# Mutating a nanobody against a bacterial SCP-2 family protein

How do you grip a patch where flexible methionines and other greasy side chains lie next to charged residues? Nonpolar surface rewards a close fit, while any polar group buried along the way needs a partner to replace the water it loses.

The target here was an SCP-2 sterol transfer family protein from an unclassified bacterium, possibly just one domain of it. Every structure and effect below was predicted, and no binding measurements were involved.

Target sequence: MAVTCAEIFARMPEQFDAEVAGDWDAKVAYKIEGEGGGNWAMTVSNGSCSVAQGEVDDATATIITDCETWVGIAEGSVEPTTAFMTGKIRIEGNMADVMKAQKVIKRADA

Starting nanobody: QVQLVESGGGLVQAGGSLRLSCAASRRISEEEFMAWFRQAPGKEREFVAKIFIALDATTYGDSVKGRFTISRDKGKNTVYLQMDSLKPEDTAVYYCAARTFRRSSDDPDDYDYWGQGTQVTVSS

Co-folded model of the target and the binder:
């Protein structure tokens, strides 16, 4: 049974590491292109994380990719820097927020 | 605008090494890709290597992987291409290029700024 992008985003708040986040506050948008895609936003504030579906106009950074790549990152089969350097991920806005977002979400053990 | 100036080209015997430099006219932004391309006579420009400055992340064209290394000097506006185990097939004009868009590309048409090139000739 294949994991969907929607399921990955729905579970992100459960995987949030408040100790790593510290006092970091941000809103990061995710634009997932192609089949199974959509728009989501992760909001981190006061040590809490929420994820909502939809477009937002106040994100400090936007990550653009496709569902296959995003599922692979979440499952540990795709290395994020490799995906970026091979053009499978595009980034707009604050790079520091993108890098922090990757750190505050615990990856599943493979 | 940025101006790019390549240096370090020359004549070398097969199996030898050269180090190319690309000096930029301003500080290289962490949001930039810097790349090397090459063009042999009668051929189209070929992707050689690129670096994303913010991460020092690198990728290479298949024909040079394992032999060439792209790097940069954090204290200077300079990117390097170390070329080892050179072959006659590496003979080309080598160009430095820059792109400020955060989308990785091996396509020369996606790069905004170019140097004038430096000739590398590898003899048998």
């Amino acid at each position: 049974m294949a994991v969907t992008c929607a399921e990955i985003f729905a579970r992100m708040p459960e995987q949030f590491d408040a100790e790593v986040a510290g006092d970091w506050d941000a809103k990061v948008a995710y634009k997932i292109e192609g089949e199974g895609g959509g728009n989501w936003a992760m909001t981190v504030s006061n040590g809490s994380c929420s994820v909502a579906q939809g477009e937002v106009d106040d994100a400090t950074a936007t990550i653009i990719t496709d569902c296959e790549t995003w599922v692979g990152i979440a499952e540990g089969s795709v290395e994020p820097t490799t995906a970026f350097m091979t053009g499978k991920i595009r980034i707009e806005g604050n790079m520091a927020d993108v890098m922090k977002a990757q750190k505050v979400i615990k990856r599943a053990d493979a | 605008q940025v101006q790019l100036v390549e240096s370090g080209g020359g004549l070398v015997q097969a199996g030898g090494s050269l180090r190319l430099s690309c000096a930029a006219s301003r500080r290289i932004s962490e949001e930039e890709f810097m790349a090397w391309f090459r063009q042999a006579p009668g051929k189209e420009r070929e992707f050689v290597a690129k670096i994303f400055i913010a991460l020092d992340a690198t990728t290479y064209g298949d024909s040079v992987k394992g032999r060439f290394t792209i790097s940069r000097d954090k204290g200077k506006n300079t990117v390097y291409l170390q070329m080892d185990s050179l072959k006659p097939e590496d003979t080309a004009v080598y160009y430095c290029a820059a792109r400020t868009f955060r989308r990785s590309s091996d396509d020369p048409d996606d790069y905004d700024y170019w140097g004038q090139g430096t000739q590398v000739t590898v003899s048998s």

Numbering is sequential along each chain, with no antibody scheme. The target's site comprised helical T81, F84, M85, M95 and M99, strand residues R90, I91 and E92, and G93 in a loop. Each design was made from the best one so far, the baseline, and compared with it. Mutations are always in the binder.

## F52→L and A57→M

These CDR2 mutations rendered the binder less sticky in the prediction. F52 had rested against the target's F84, M85 and M95, and A57 against M85, but the variant could not be placed reliably. Leucine lacks the broad aromatic face and methionine needs more room than alanine, so either may have spoiled the fit. The starting design remained the baseline.

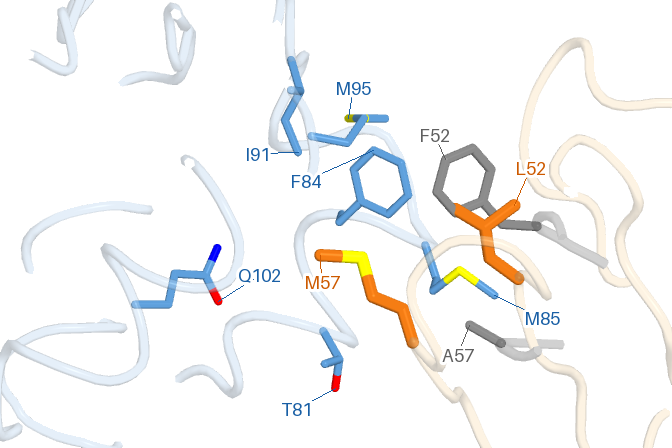
F52→L and A57→M near target F84, M85 and M95, with old side chains in gray, new ones in orange and target residues in blue. Dashes in these pictures mark polar contacts in a single prediction; the text follows the consensus of the predictions, so the two can differ.

## E32→L and A54→M

After these mutations, the binder was predicted to hold on more tightly than the baseline. Position 32 in CDR1 made no lasting contact with either side chain. In CDR2, A54 had made none either, whereas M54 reached the target's M95. Two pliable, nonpolar methionines can mould to each other, which is a plausible source of the gain, although neither mutation was tested alone. Both were kept.

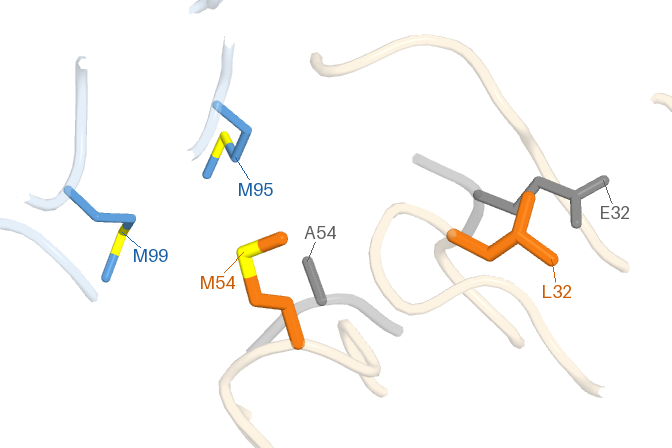
A54→M and E32→L, with target M95 and M99.

## K50→Y, L55→M and F101→D

For predicted binding, this combination was very harmful. In CDR2, K50 had lain along the target's M85 and hydrogen-bonded to its backbone, while L55 touched M99. F101 in CDR3 had no steady partner at this stage. The variant had no trustworthy binding position. A rigid tyrosine may be unable to copy lysine's reach to the backbone, but the blame could lie with any of the mutations, and all were dropped.

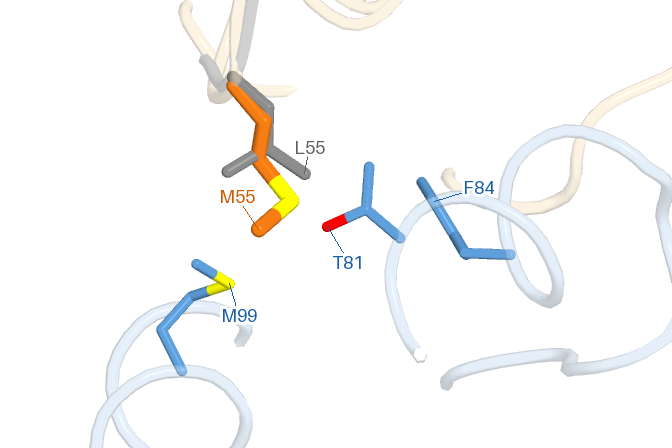
L55→M overlaid on the earlier design's pose, with target T81, F84 and M99.

## E31→N, M34→I and R102→Q

These mutations tightened the binder's modelled grip. In CDR1, E31 had leaned on the target's M95, which N31 only grazed, and position 34 stayed out of contact. In CDR3, Q102 preserved the arginine's contact with the target's I91 and the hydrogen bond between their backbones, but lost a hydrogen bond to the backbone of G93.

Those losses do not explain a gain. Removing charges from the edge of a greasy patch may have made it cheaper to bury. All three mutations entered the baseline, in which the binder's F101 now lay against target I91 and M95.

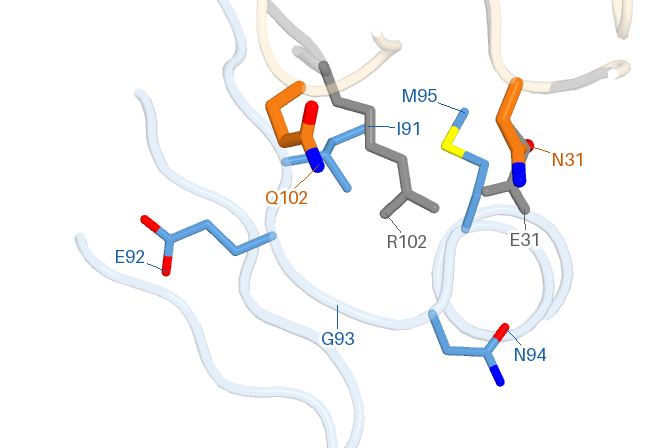
R102→Q and E31→N, with target I91, E92, G93 and M95.

## A57→E, T58→W and F101→S

This set made the binder far less sticky in the prediction. In CDR2, A57 had sat against the target's M85 and T58 had brushed it, while F101 in CDR3 covered I91 and M95. No dependable complex emerged. Putting a carboxylate beside methionine, adding a bulky indole and stripping away a phenyl ring could each have hurt. The baseline stood.

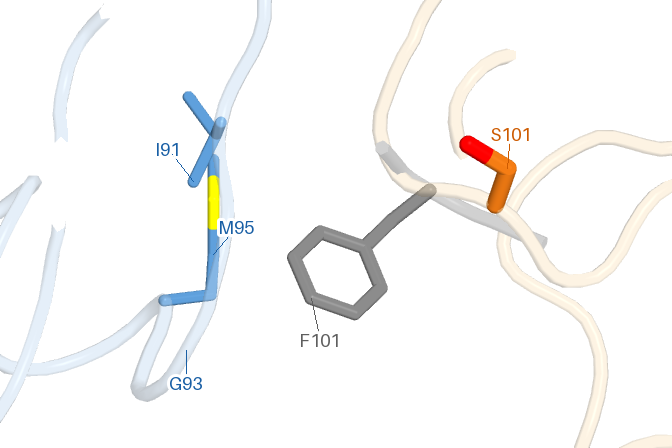
F101→S overlaid on the earlier design's pose, with target I91, G93 and M95.

## S104→T

With this CDR3 mutation, the binder was expected to hold the target more tightly. S104 had touched the target's M85 and hydrogen-bonded to its backbone, whereas T104 rested on R90. The binder's F101 also gained contact with target F84. Meanwhile, binder T59 left M85, binder R103 left R90, and the backbone hydrogen bond between binder Q102 and target I91 disappeared.

Threonine's extra methyl group may have reseated the loop, trading hydrogen bonds for nonpolar contact and easing the repulsion between the two arginines. T104 was carried forward.

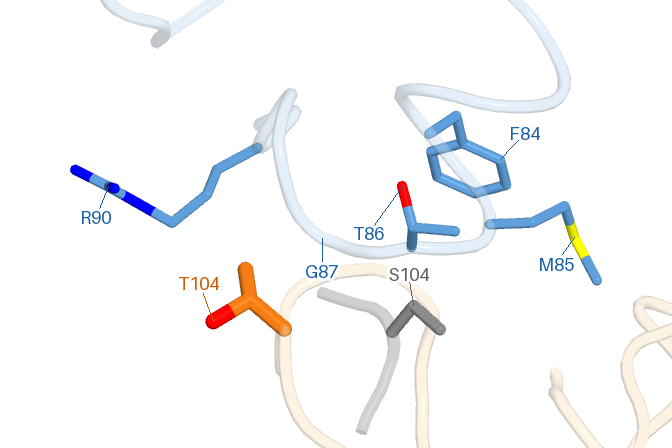
S104→T, with target F84, M85 and R90.

## F33→E

This CDR1 mutation was very damaging to predicted binding. F33 had nestled against the target's F84 and M85, and with glutamate there the binder found no convincing position. The likely cause was the loss of a well-fitting ring, compounded by a charge that neither target side chain could neutralize. F33 stayed.

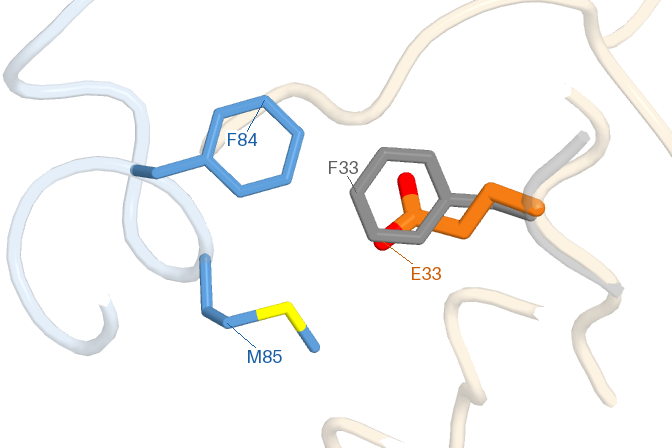
F33→E overlaid on the earlier design's pose, with target F84 and M85.

## L55→W and A57→T

This CDR2 pair greatly loosened the computed grip. L55 had touched only the target's M99, while W55 also reached T81 and F84. T57 kept alanine's contact with M85 and added T81. The extra contacts do not account for the result, though larger side chains may have crowded the helices and disturbed the fit nearby. Neither mutation was kept.

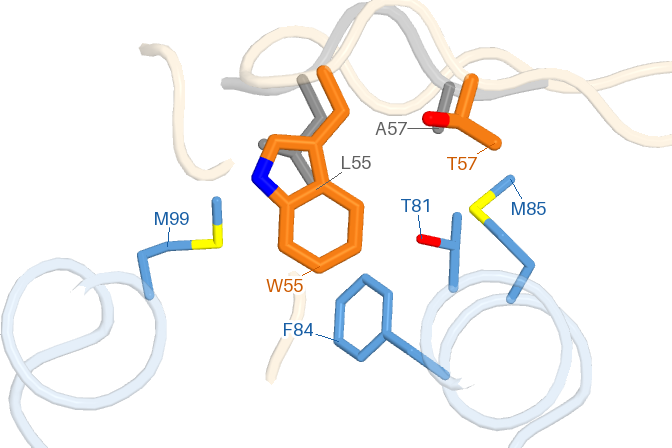
L55→W and A57→T, with target T81, F84, M85 and M99.

## K50→W, L55→T and T58→F

These CDR2 mutations left the binder much less sticky in the model. Previously, K50 had hydrogen-bonded to the backbone of target M85, L55 had met M99, and T58 had skimmed M85. The variant's placement was too uncertain to read new contacts. As with tyrosine earlier, a ring at position 50 may have been a poor substitute for a slender amine, but other mutations accompanied it both times. The baseline was unchanged.

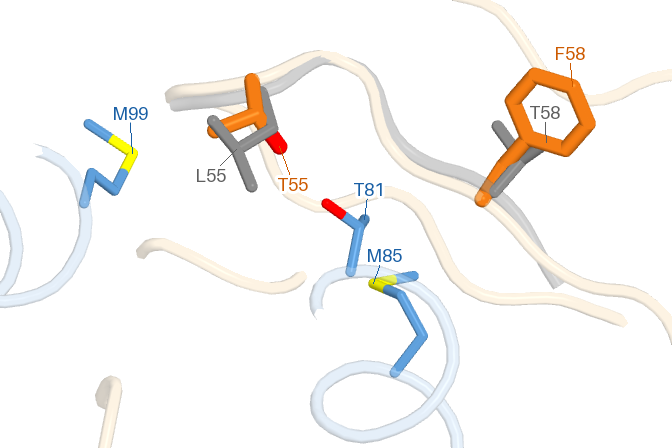
L55→T and T58→F overlaid on the earlier design's pose, with target T81, M85 and M99.

## D110→E

After this CDR3 mutation, the binder was predicted to hold on about as tightly as the baseline. Neither side chain made steady contact with the target, and the swap preserved the charge while adding only a methylene. D110 was retained.

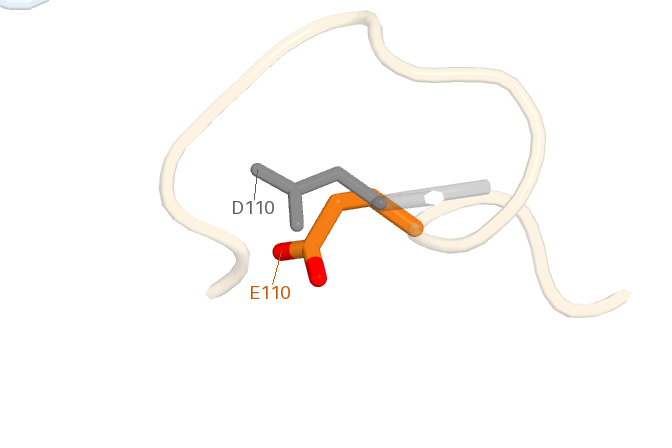
D110→E, with no target residue near enough to draw.

## D107→E

For predicted binding, this mutation was inconsequential. Position 107, also in CDR3, had no lasting target partner before or after, so a slightly longer acid presumably had little to gain or disturb. The baseline kept D107.

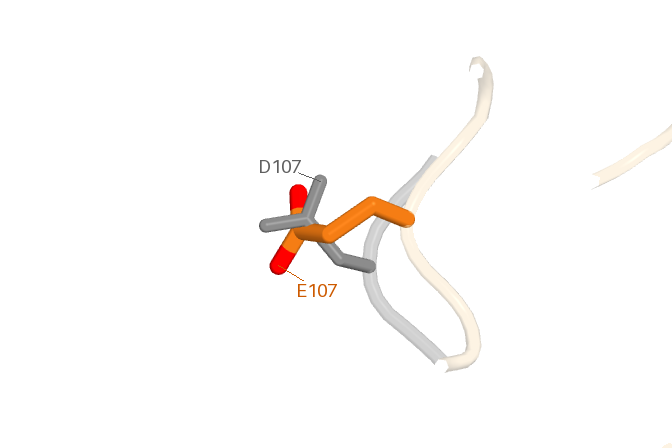
D107→E, with no target residue near enough to draw.

## M54→A and Q102→R

Restoring these two starting residues sharply loosened the modelled grip. M54 in CDR2 had lain against the target's M95, and Q102 in CDR3 had lightly touched I91 and G93. The variant could not be positioned with confidence.

Losing the methionine contact is a reasonable suspect, though the returning charge may have mattered too. The starting design had formed a modelled complex with both A54 and R102, which suggests that their effect depended on the mutations made since. M54 and Q102 stayed.

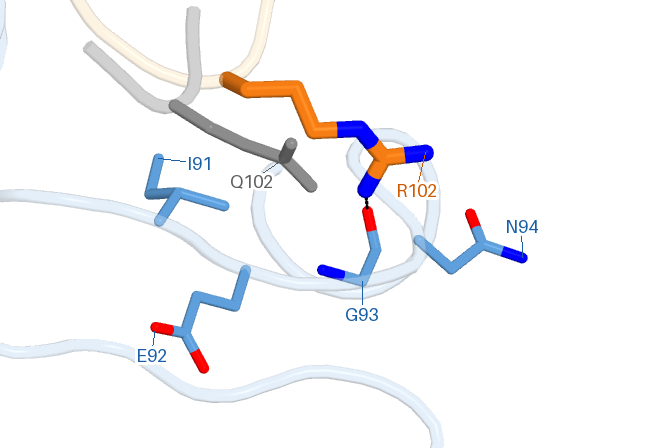
Q102→R, with target I91, E92, G93 and N94.

## M54→I, L55→W and F101→R

In this design, the mutations made the binder far less sticky by prediction. The CDR2 residues M54 and L55 had met the target's M95 and M99, respectively, and F101 in CDR3 had spanned F84, I91 and M95. No reliable arrangement was found for the variant. Arginine brought a charge to a hydrophobic spot, while branched isoleucine and bulky tryptophan reshaped CDR2, and any of these could have been costly. All were discarded.

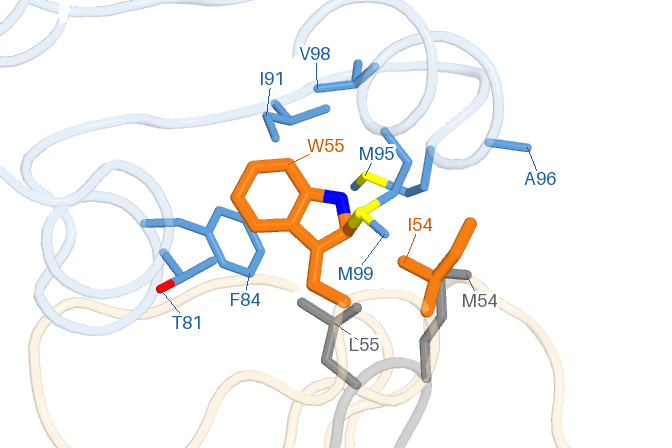
L55→W and M54→I, with target T81, F84, M95 and M99.

## F33→W

With this CDR1 mutation, the binder was expected to hold on far more loosely than the baseline. F33 had fitted against the target's F84 and M85, but the tryptophan variant had no credible docked position. Since glutamate had also fared badly, the spot seemed to need phenylalanine's size and shape as well as its nonpolar character. F33 was again retained.

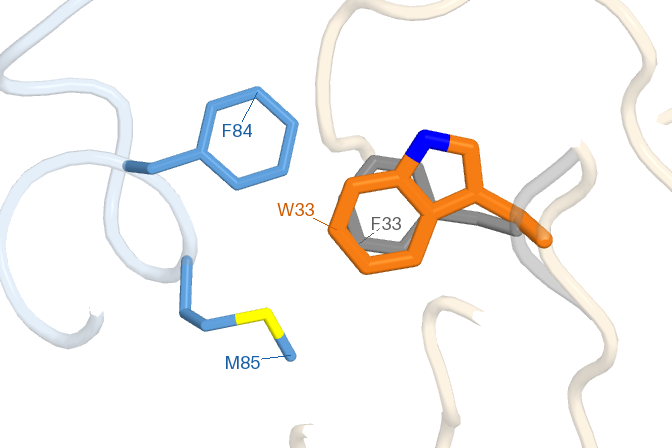
F33→W, with target F84 and M85.

## T100→N

This CDR3 mutation was beneficial for predicted binding. Neither threonine nor asparagine steadily touched the target, but their neighbours' contacts shifted. The binder's Q102 gained contact with target E92 and a hydrogen bond to the backbone of G93, while F101 lost contact with F84. Asparagine tolerates backbone shapes that branched threonine disfavours, so it may have helped the loop settle against the target's strand. N100 joined the baseline.

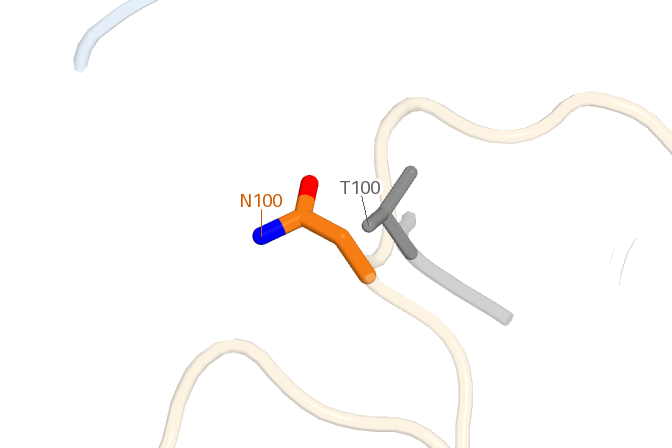
T100→N, with no target residue near enough to draw.

## L55→I and F101→L

These mutations severely loosened the predicted grip. I55 in CDR2 still met the target's M99, and L101 in CDR3 still met I91 and M95, just as the old residues had. However, the binder's Q102 lost its hydrogen bond to the backbone of target G93. Altered branching or the missing ring may have degraded the fit even with the same partners. Neither mutation was adopted.

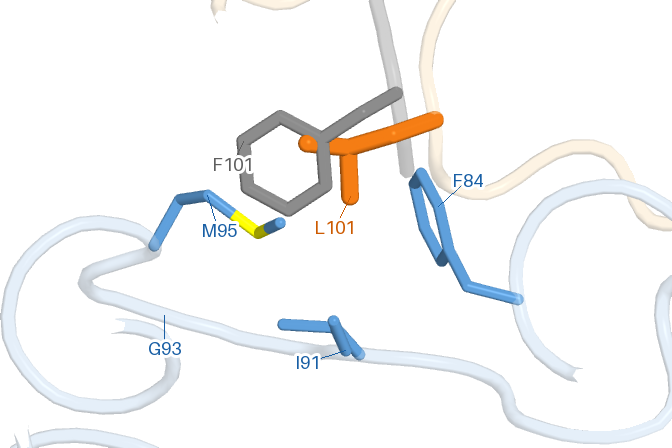
F101→L, with target F84, I91, G93 and M95.

## T104→N

This CDR3 mutation rendered the binder much less sticky in the prediction. T104 had rested on the target's R90, whereas N104 hydrogen-bonded to the backbone at F84 and M85, and the binder's T59 regained contact with M85. Serine had also bonded to M85 and had also done less well than threonine. That suggests the loop was better seated with position 104 against R90, despite the hydrogen bonds available elsewhere. T104 stayed.

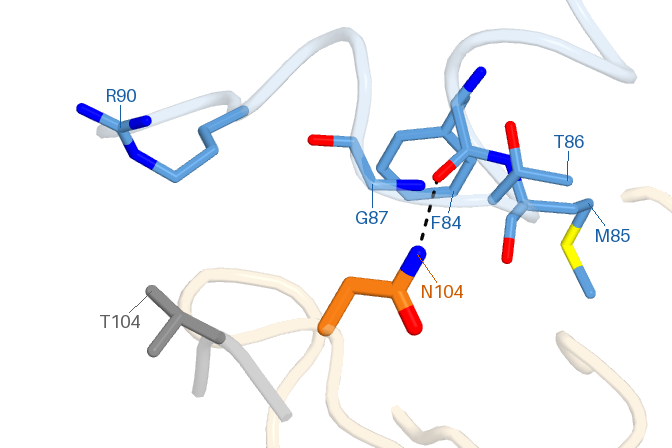
T104→N, with target F84, M85 and R90.

## What this target wants from a binder

The best design was the one completed by T100→N, which also carried E31→N, E32→L, M34→I, A54→M, R102→Q and S104→T. Its predicted binding was far better than the starting nanobody's, although confidence in the modelled interface was only moderate.

Final sequence: QVQLVESGGGLVQAGGSLRLSCAASRRISENLFIAWFRQAPGKEREFVAKIFIMLDATTYGDSVKGRFTISRDKGKNTVYLQMDSLKPEDTAVYYCAARNFQRTSDDPDDYDYWGQGTQVTVSS

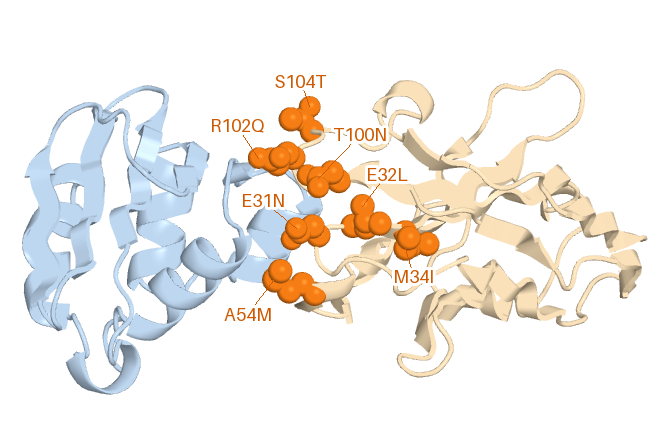
The whole final complex, with the target pale blue, the binder pale orange and side chains that differ from the start as orange spheres.

The predictions favored a closely fitted hydrophobic core. That meant binder phenylalanines at 33 and 52 against the target's F84 and M85, and another at 101 against I91 and M95. Around them, flexible M54 met target M95, L55 met M99 and small A57 met M85, while K50 reached the M85 backbone. Of these positions, only 33 was tested alone, so the other preferences are less certain.

In the binder's CDR3, the predictions favored threonine at 104 against target R90 and a neutral glutamine at 102 beside E92 and the G93 backbone, helped indirectly by asparagine at 100. Lengthening the acids at 107 and 110 made no appreciable difference.

The models argued against adding charges to the core, shrinking its phenylalanines or forcing in larger rings. Extra contacts and hydrogen bonds were no guarantee of better predicted binding, and even conservative hydrophobic swaps could be costly.